The starting design was an antibody Fv directed at RelE, the mRNA-degrading toxin of the bacterial RelBE toxin-antitoxin system.

Starting design: VH: QVQLQESGPGLVKPSQTLSLTCSFSGFSLDSEEDTVGWIRQPSGKGLEWLAHILHDDSTIYNPSLKSRLTISKDTSKNQVSLKITSVTAADTAVYFCAHDSYFDGIFDYWGQGTLVTVSS VL: DIQMTQSTSSLSASVGDRVTITCRASQSISIFLNWYQQKPGKAVKLLIYYARYLYSGVPSRFSGSGSGTDYTLTISSLQQEDFATYFCQQSLSLPLTFGQGTKLEIK

Target: MTGYRVEIDRALSRRIKKLDRHVRELLDSYITTHLEGTTEPRRFGRPPAGNVHGLWRYRIGDWRLIVQIIDDRVLILAIEFDRRDAVYKQ

This is the structural model for those sequences.
């Protein structure tokens, strides 16, 4: 089985360039380690409620990555990456 | 299927403690998959989130009301309780409980609500 | 706290109309915006989450758009059962906050 390819939505890519270097490296490391080339794209993630759109989310430290998994194209499309409110963690 | 239903006292006098119960079916609070939150709607006003409870008994409160709120659960009875101390007329509202998968802040199932009036 | 504003409190329309309801956040909330439908005597229904994704079972005449601070809910051809109050809610940060609602009424 061919592994999934990760692409980053254009709007998200522009926002990522504005993030602190350490945060960008954290995201890149996660994608490289867990997502790029994977045959199990859903393994480390969770779907949202009533998910009929292939949406999955992953926890990366204090950050949340949201993707759309498009099985027909063997593709993981990253659509949002944002810091969870510290209060959510309590 | 998933269902939630609120129950409460209807009428509460000022300075007393308001106690509410959410009874639910179709899920349990025994894993991270399912959480319950409370939301209220004063007459003619918008909705206000109050609190959440998680499977591990972690509780999260709206800071504006935190000192007066207590949320708890009884997993074996599929119930969540909310208490509000020292009520005033400002606490008169319809109170809803709602389901939220994984504490994402997305309320996919709601109860029909229960009206609580705070009146002397 | 993030304030959610629905500038129109009431909107009149006829069956078959295209209706747009707007919502604005006091700061960027990215895609973390949900839409709900409220009818008297009935449980509130989730319509759309993450700004544009229809919740399971929601009719395709409903759609959502926007990102950042400005969001819209569109009903492409209004049906009799769509007369209700609609409100937005942000899920980026705590406290979770809601718009005050837009009541959609028969013209």
């Amino acid at each position: 089985m061919t592994g999934y390819r990760v692409e980053i939505d254009r709007a998200l890519s522009r926002r990522i360039k504005k993030l602190d270097r350490h945060v960008r490296e954290l995201l890149d490391s996660y994608i490289t380690t867990h997502l790029e080339g994977t045959t199990e794209p859903r393994r480390f993630g969770r779907p949202p409620a009533g998910n009929v759109h292939g949406l999955w989310r992953y926890r990366i430290g204090d950050w949340r990555l949201i993707v759309q998994i498009i099985d027909d194209r063997v593709l993981i499309l990253a659509i949002e990456f944002d810091r969870r409110d510290a209060v959510y963690k309590q | 299927q998933v269902q939630l239903q609120e129950s409460g006292p209807g009428l509460v006098k000022p300075s007393q403690t308001l106690s509410l119960t959410c009874s639910f079916s179709g899920f349990s609070l025994d894993s991270e998959e399912d959480t319950v939150g409370w939301i209220r709607q004063p007459s003619g006003k918008g909705l206000e989130w109050l609190a959440h409870i998680l499977h591990d008994d972690s509780t999260i409160y709206n800071p504006s009301l935190k000192s007066r709120l207590t949320i708890s659960k009884d997993t074996s009875k599929n119930q969540v309780s909310l208490k509000i101390t020292s009520v005033t007329a400002a606490d008169t509202a319809v109170y809803f409980c709602a389901h939220d998968s994984y504490f994402d802040g997305i309320f996919d199932y709601w109860g029909q609500g229960t009206l609580v009036t705070v009146s002397s | 706290d993030i304030q959610m504003t629905q500038s129109t409190s009431s909107l009149s329309a006829s069956v078959g109309d295209r209706v747009t309801i707007t919502c604005r956040a006091s700061q960027s909330i990215s895609i973390f915006l949900n839409w709900y439908q409220q009818k008297p005597g009935k449980a509130v229904k989730l319509l759309i989450y993450y700004a544009r994704y229809l919740y399971s079972g929601v009719p395709s005449r409903f759609s959502g758009s926007g990102s950042g601070t400005d969001y819209t809910l569109t009903i492409s051809s209004l049906q009799q059962e769509d007369f209700a109050t609609y409100f937005c809610q942000q899920s980026l940060s705590l406290p979770l906050t809601f718009g005050q609602g837009t009541k959609l009424e028969i013209k």

Nothing was measured at the bench: all structures and outcomes here are computational predictions. Residues are numbered sequentially along each chain.

Light-chain F32, Y49, Y50 and Y53 lay across the target's strands, around L55, I66 and I79, and light-chain L94 rested on target loop residues V87 and Y88. Heavy-chain E32 and D104 formed salt bridges with target R46 and R57, respectively. This design was the first baseline, and each variant was built on the baseline of the moment.

Light-chain F32A removed a CDR-L1 ring that lay against target R64, I66, E80 and D82. Computed binding went down. The alanine only grazed R64, suggesting that a methyl group could not span the surface the ring had covered.

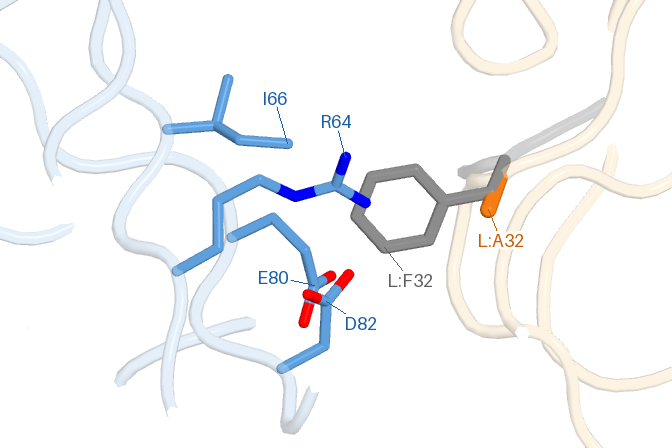
Light-chain F32A, with the old side chain gray, the new one orange, and target R64, I66, E80 and D82 blue. In every panel, a dashed line is a polar contact in that particular model; the text goes by what most predictions agree on, which may be fewer bonds.

Light-chain L92K replaced a CDR-L3 leucine that only brushed target R64, D82, R83, D85 and Y88. The variant ranked higher and became the baseline. The lysine formed a salt bridge with D82 and a hydrogen bond to the R83 backbone, so a flexible, positive side chain probably suited this polar patch better.

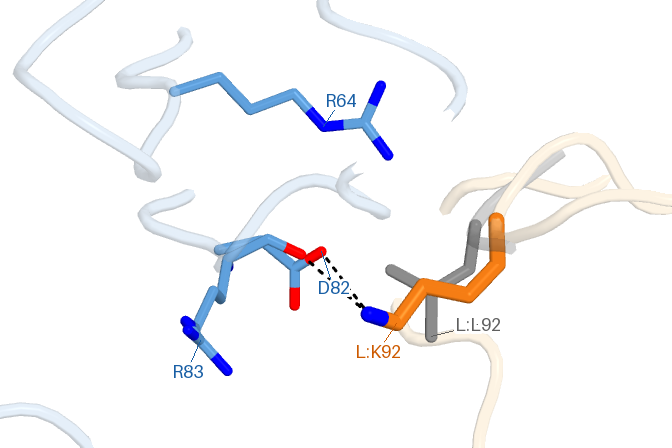
Light-chain L92K beside target R64, D82 and R83.

Light-chain S30G took away a hydroxyl that hydrogen-bonded to target E80. The mutation was predicted to be tolerated, with no clear gain, and was not kept. Glycine hardly reached E80, but new backbone hydrogen bonds, from light-chain I31 to target E80 and light-chain K92 to target R64, may have compensated.

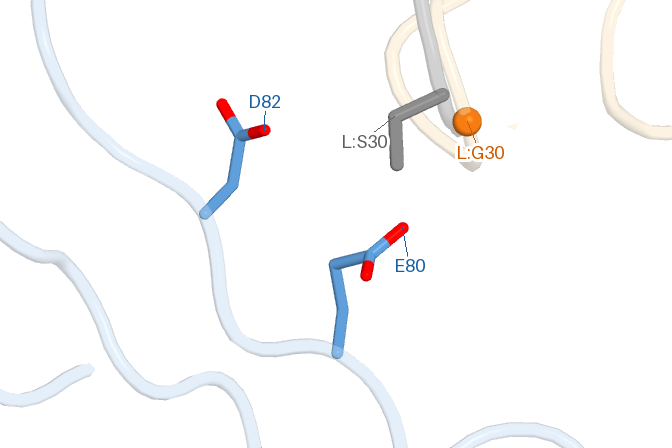
Light-chain S30G with target E80 and D82.

Heavy-chain F107L, at a CDR-H3 position with no steady target contact, was paired with light-chain Y53F, whose CDR-L2 tyrosine rested on target H53, L55 and I79. Computed binding went up, and both mutations were carried forward. The leucine made no lasting contact either, while the phenylalanine kept the tyrosine's partners, and light-chain Y49 gained a hydrogen bond to the target A49 backbone. A less polar ring may suit that largely hydrophobic patch, though this pair alone could not assign the credit.

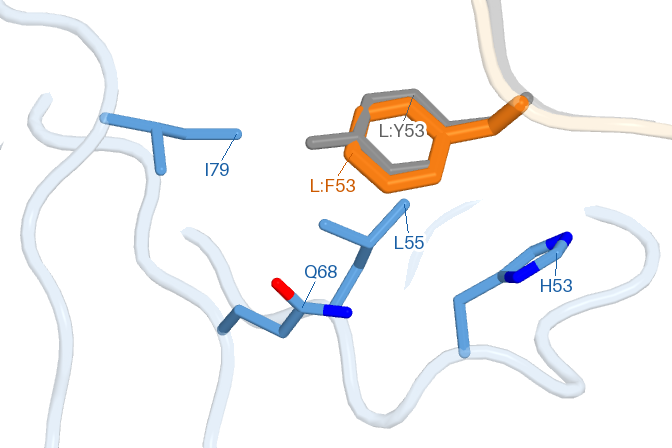
Light-chain Y53F among target H53, L55, Q68 and I79.

Light-chain Y49A and L94H came next. The framework tyrosine lay on target P48 and L55 and hydrogen-bonded to the backbone of A49 and G50, while the leucine covered target V87 and Y88. The variant ranked far lower. The alanine merely grazed target V52, and the histidine hydrogen-bonded to target D85 instead of covering the leucine's patch. Even heavy-chain E32 switched from target R46 to R59, suggesting that losing both sets of hydrophobic contacts shifted the whole interface.

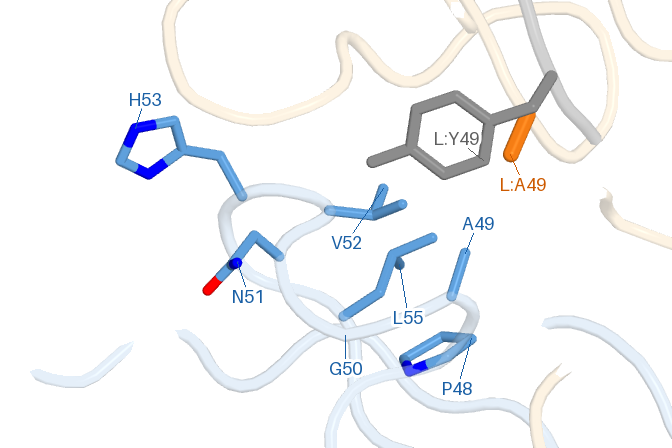
Light-chain Y49A beside target P48 through H53 and L55.

Light-chain I31P changed a CDR-L1 residue that leaned on target E80. This was predicted to be severely damaging, and the antibody could no longer be placed with confidence. Proline lacks an amide hydrogen and restricts the backbone, so it may have distorted the loop carrying light-chain F32.

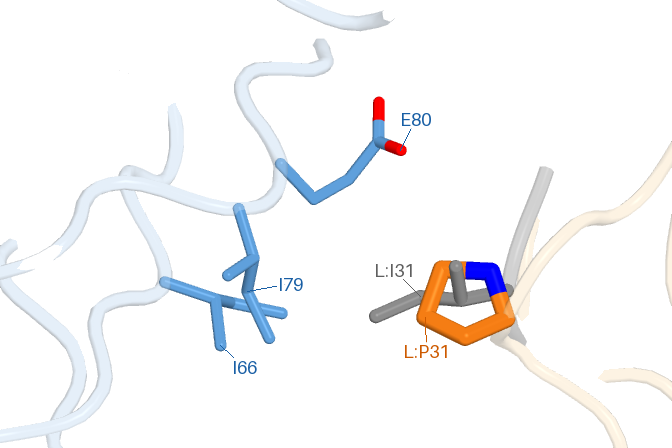
Light-chain I31P with target I66, I79 and E80.

Light-chain F53Y restored the hydroxyl on the ring facing target H53, L55 and I79, while light-chain Y55W enlarged a ring touching target A49 and G50. Together they lowered computed binding. The tryptophan kept the same partners, but the tyrosine lost I79. The returning hydroxyl, the added bulk or both could have been responsible.

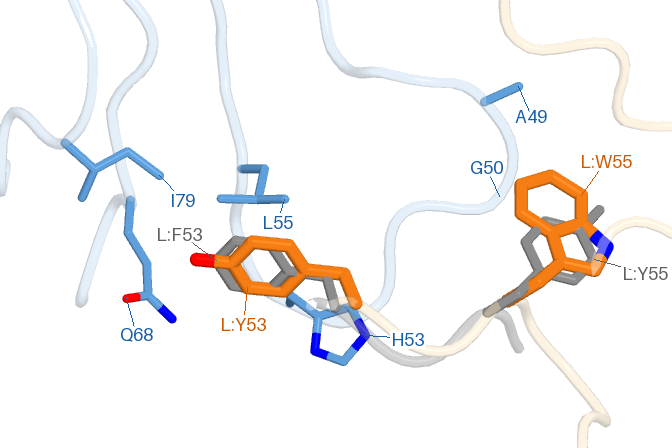
Light-chain F53Y and Y55W with target A49, G50, H53, L55, Q68 and I79.

Light-chain Y49W and K92W replaced the tyrosine on target P48 and L55 and the lysine paired with target D82. Computed binding fell sharply. No reliable arrangement of the complex emerged, so the cause is uncertain, but tryptophan could not preserve the salt bridge and may have crowded the tyrosine's site.

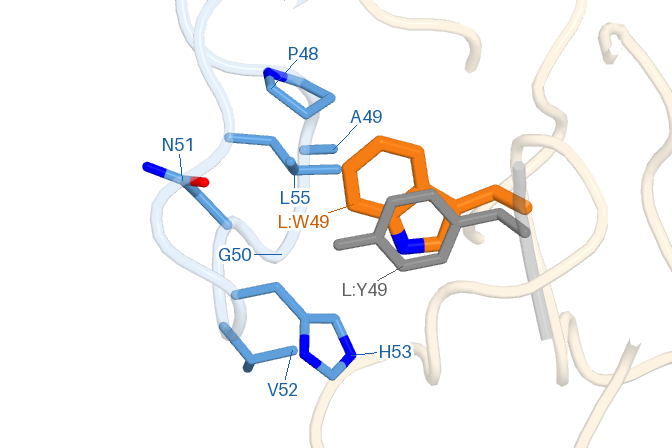
Light-chain Y49W beside target P48 through H53 and L55.

Light-chain F32Q put a polar amide in place of the ring spanning target R64, I66, E80 and D82. The variant ranked far below the baseline, and its position on the target was uncertain. Taken with the alanine result, this suggested a need for a broad, flat side chain, even among charged neighbors.

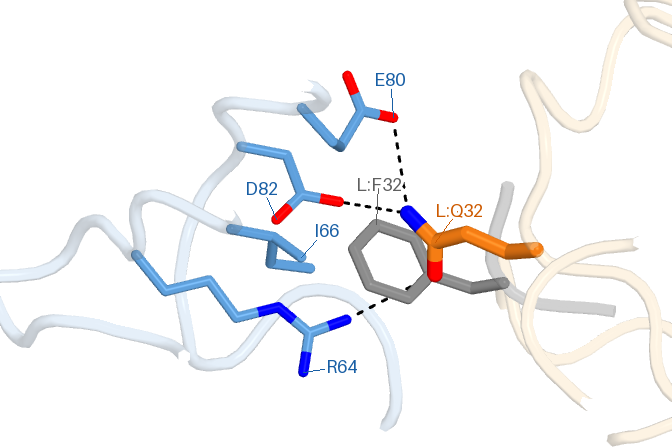
Light-chain F32Q with target R64, I66, E80 and D82.

Heavy-chain S101H, at a serine that just reached target A49 and R57, was combined with light-chain S30G, again removing the hydroxyl bonded to target E80. The pair was predicted to be advantageous and entered the baseline. The histidine settled against target P48 and A49 and hydrogen-bonded to the A49 backbone, a bond that light-chain Y49 gave up. The backbone bonds seen earlier with glycine returned, and light-chain I31 gained contact with target I66. Since S30G alone had been neutral on an earlier baseline, the histidine probably supplied the gain.

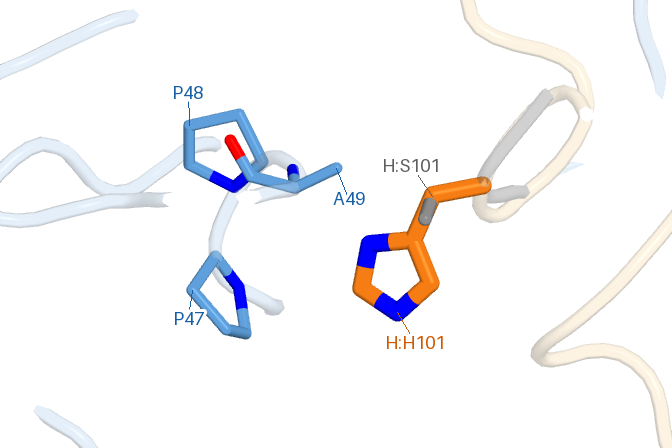
Heavy-chain S101H beside target P47, P48 and A49.

Heavy-chain H101V replaced that histidine, and light-chain I31Y replaced an isoleucine touching target I66, I79 and E80. Computed binding declined. The valine kept target A49 but lost P48 and the hydrogen bond. The tyrosine reached target D82 and the R64 backbone but gave up I79 and the backbone bond to E80, while light-chain F32 lost target I66 and E80. The larger ring may have displaced its neighbor, although either mutation could explain the decline.

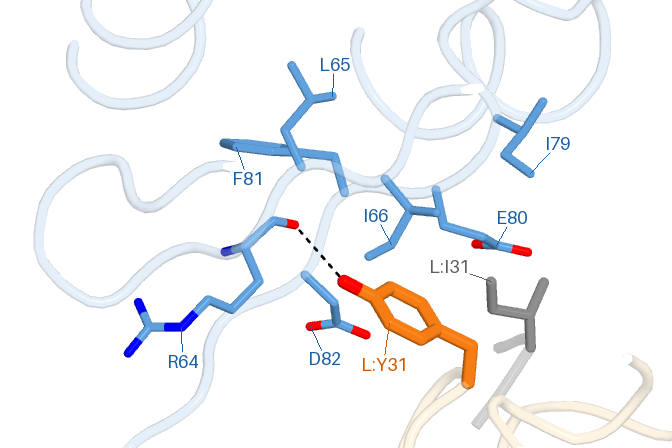
Light-chain I31Y with target R64 through I66 and I79 through D82.

Light-chain F53W enlarged the ring on target H53, L55 and I79, and light-chain S93A trimmed a serine that skimmed target D85 and Y88. This variant ranked lower. The tryptophan traded I79 for target Q68, the alanine stayed peripheral, and light-chain K92 lost its backbone bond to target R64. A poorer fit of the larger ring is plausible but was not tested alone.

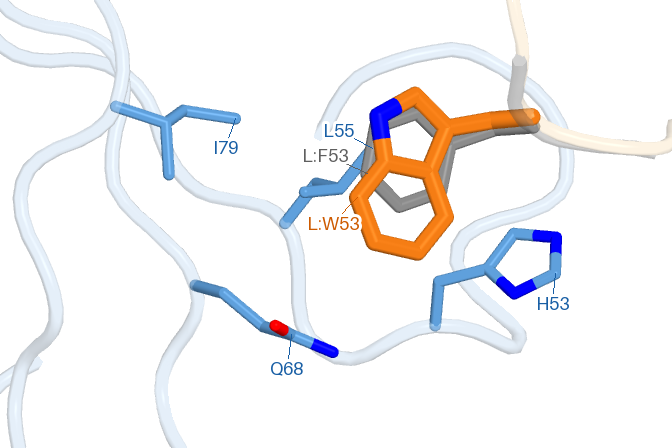
Light-chain F53W among target H53, L55, Q68 and I79.

Heavy-chain L107F restored the original residue at a position with no stable target contact. Computed binding was essentially unchanged, and the baseline kept its leucine. The phenylalanine did not engage the target either, which pointed to light-chain Y53F as the likely source of the earlier paired gain.

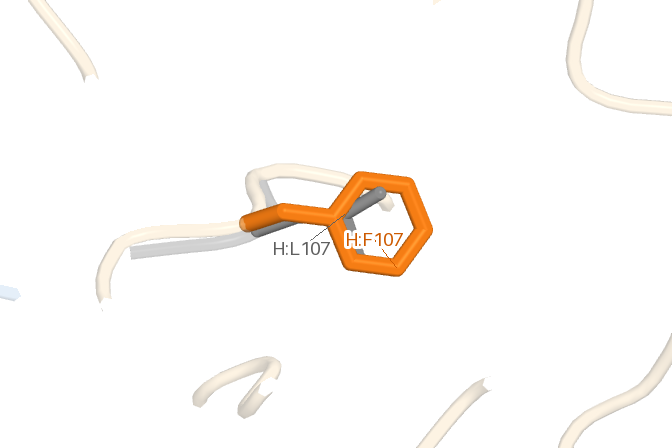
Heavy-chain L107F, with no target residue near enough to be drawn.

Heavy-chain G105R and light-chain S93D added charges where the glycine had grazed target Y88 and the serine target D85 and Y88. The combination was predicted to be damaging. The arginine sat close to target R64, and the aspartate stayed at the edge of D85, so repulsion between like charges may have contributed at either site.

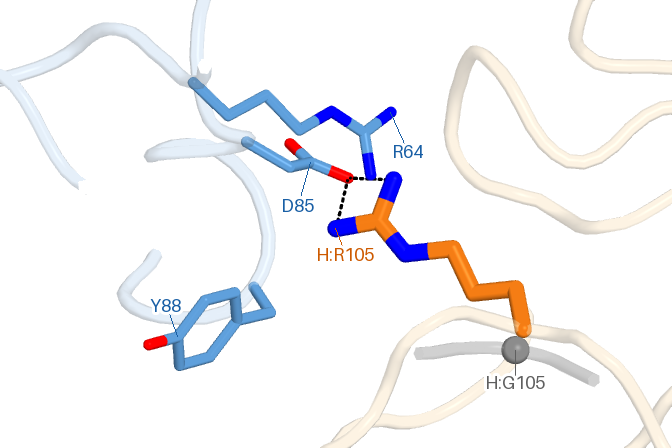
Heavy-chain G105R with target R64, D85 and Y88.

Heavy-chain E32D shortened the acid paired with target R46, while light-chain F53L removed the ring on target H53, L55 and I79. The variant ranked far lower and yielded no trustworthy placement. Shorter reach and lost aromatic surface are both possible causes, but there were no dependable contacts to distinguish them.

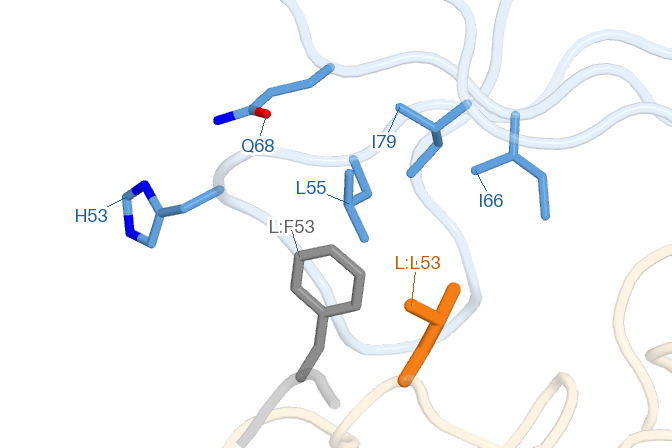
Light-chain F53L with target H53, L55, I66, Q68 and I79.

The best design overall carried heavy-chain S101H and F107L with light-chain S30G, Y53F and L92K. It ranked far higher than the start, and its interface was predicted with confidence.

Final design: VH: QVQLQESGPGLVKPSQTLSLTCSFSGFSLDSEEDTVGWIRQPSGKGLEWLAHILHDDSTIYNPSLKSRLTISKDTSKNQVSLKITSVTAADTAVYFCAHDHYFDGILDYWGQGTLVTVSS VL: DIQMTQSTSSLSASVGDRVTITCRASQSIGIFLNWYQQKPGKAVKLLIYYARFLYSGVPSRFSGSGSGTDYTLTISSLQQEDFATYFCQQSKSLPLTFGQGTKLEIK

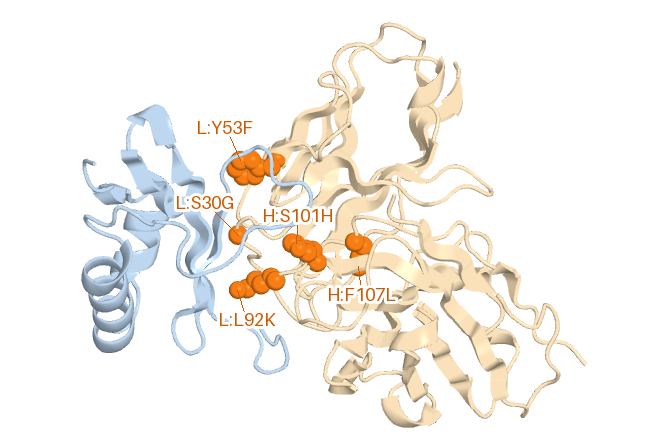
The final complex, with the target pale blue, the antibody pale orange and the side chains that differ from the start as orange spheres.

Against RelE, the predictions favor light-chain aromatic rings over the target's strands and the adjoining loop: F32 on target R64, I66, E80 and D82, Y49 on target P48 and L55, and F53 on target H53, L55 and I79. Around them, they favor a positive side chain at light-chain 92 to meet target D82, and one at heavy-chain 101, such as histidine, that both covers target P48 and hydrogen-bonds to the A49 backbone. The best design also retained light-chain Y50 on the strands, hydrophobic light-chain I31 and L94, and acidic heavy-chain E32 and D104 opposite target arginines, though Y50 and D104 were never varied.

Light-chain 30 tolerated serine or glycine, and heavy-chain 107 leucine or phenylalanine. The predictions disfavor proline at light-chain 31 and a small or polar replacement for light-chain F32. Less certainly, because the mutations came in pairs, they also disfavor shrinking or enlarging the rings at light-chain 49 and 53, and placing like charges beside target R64 or D85.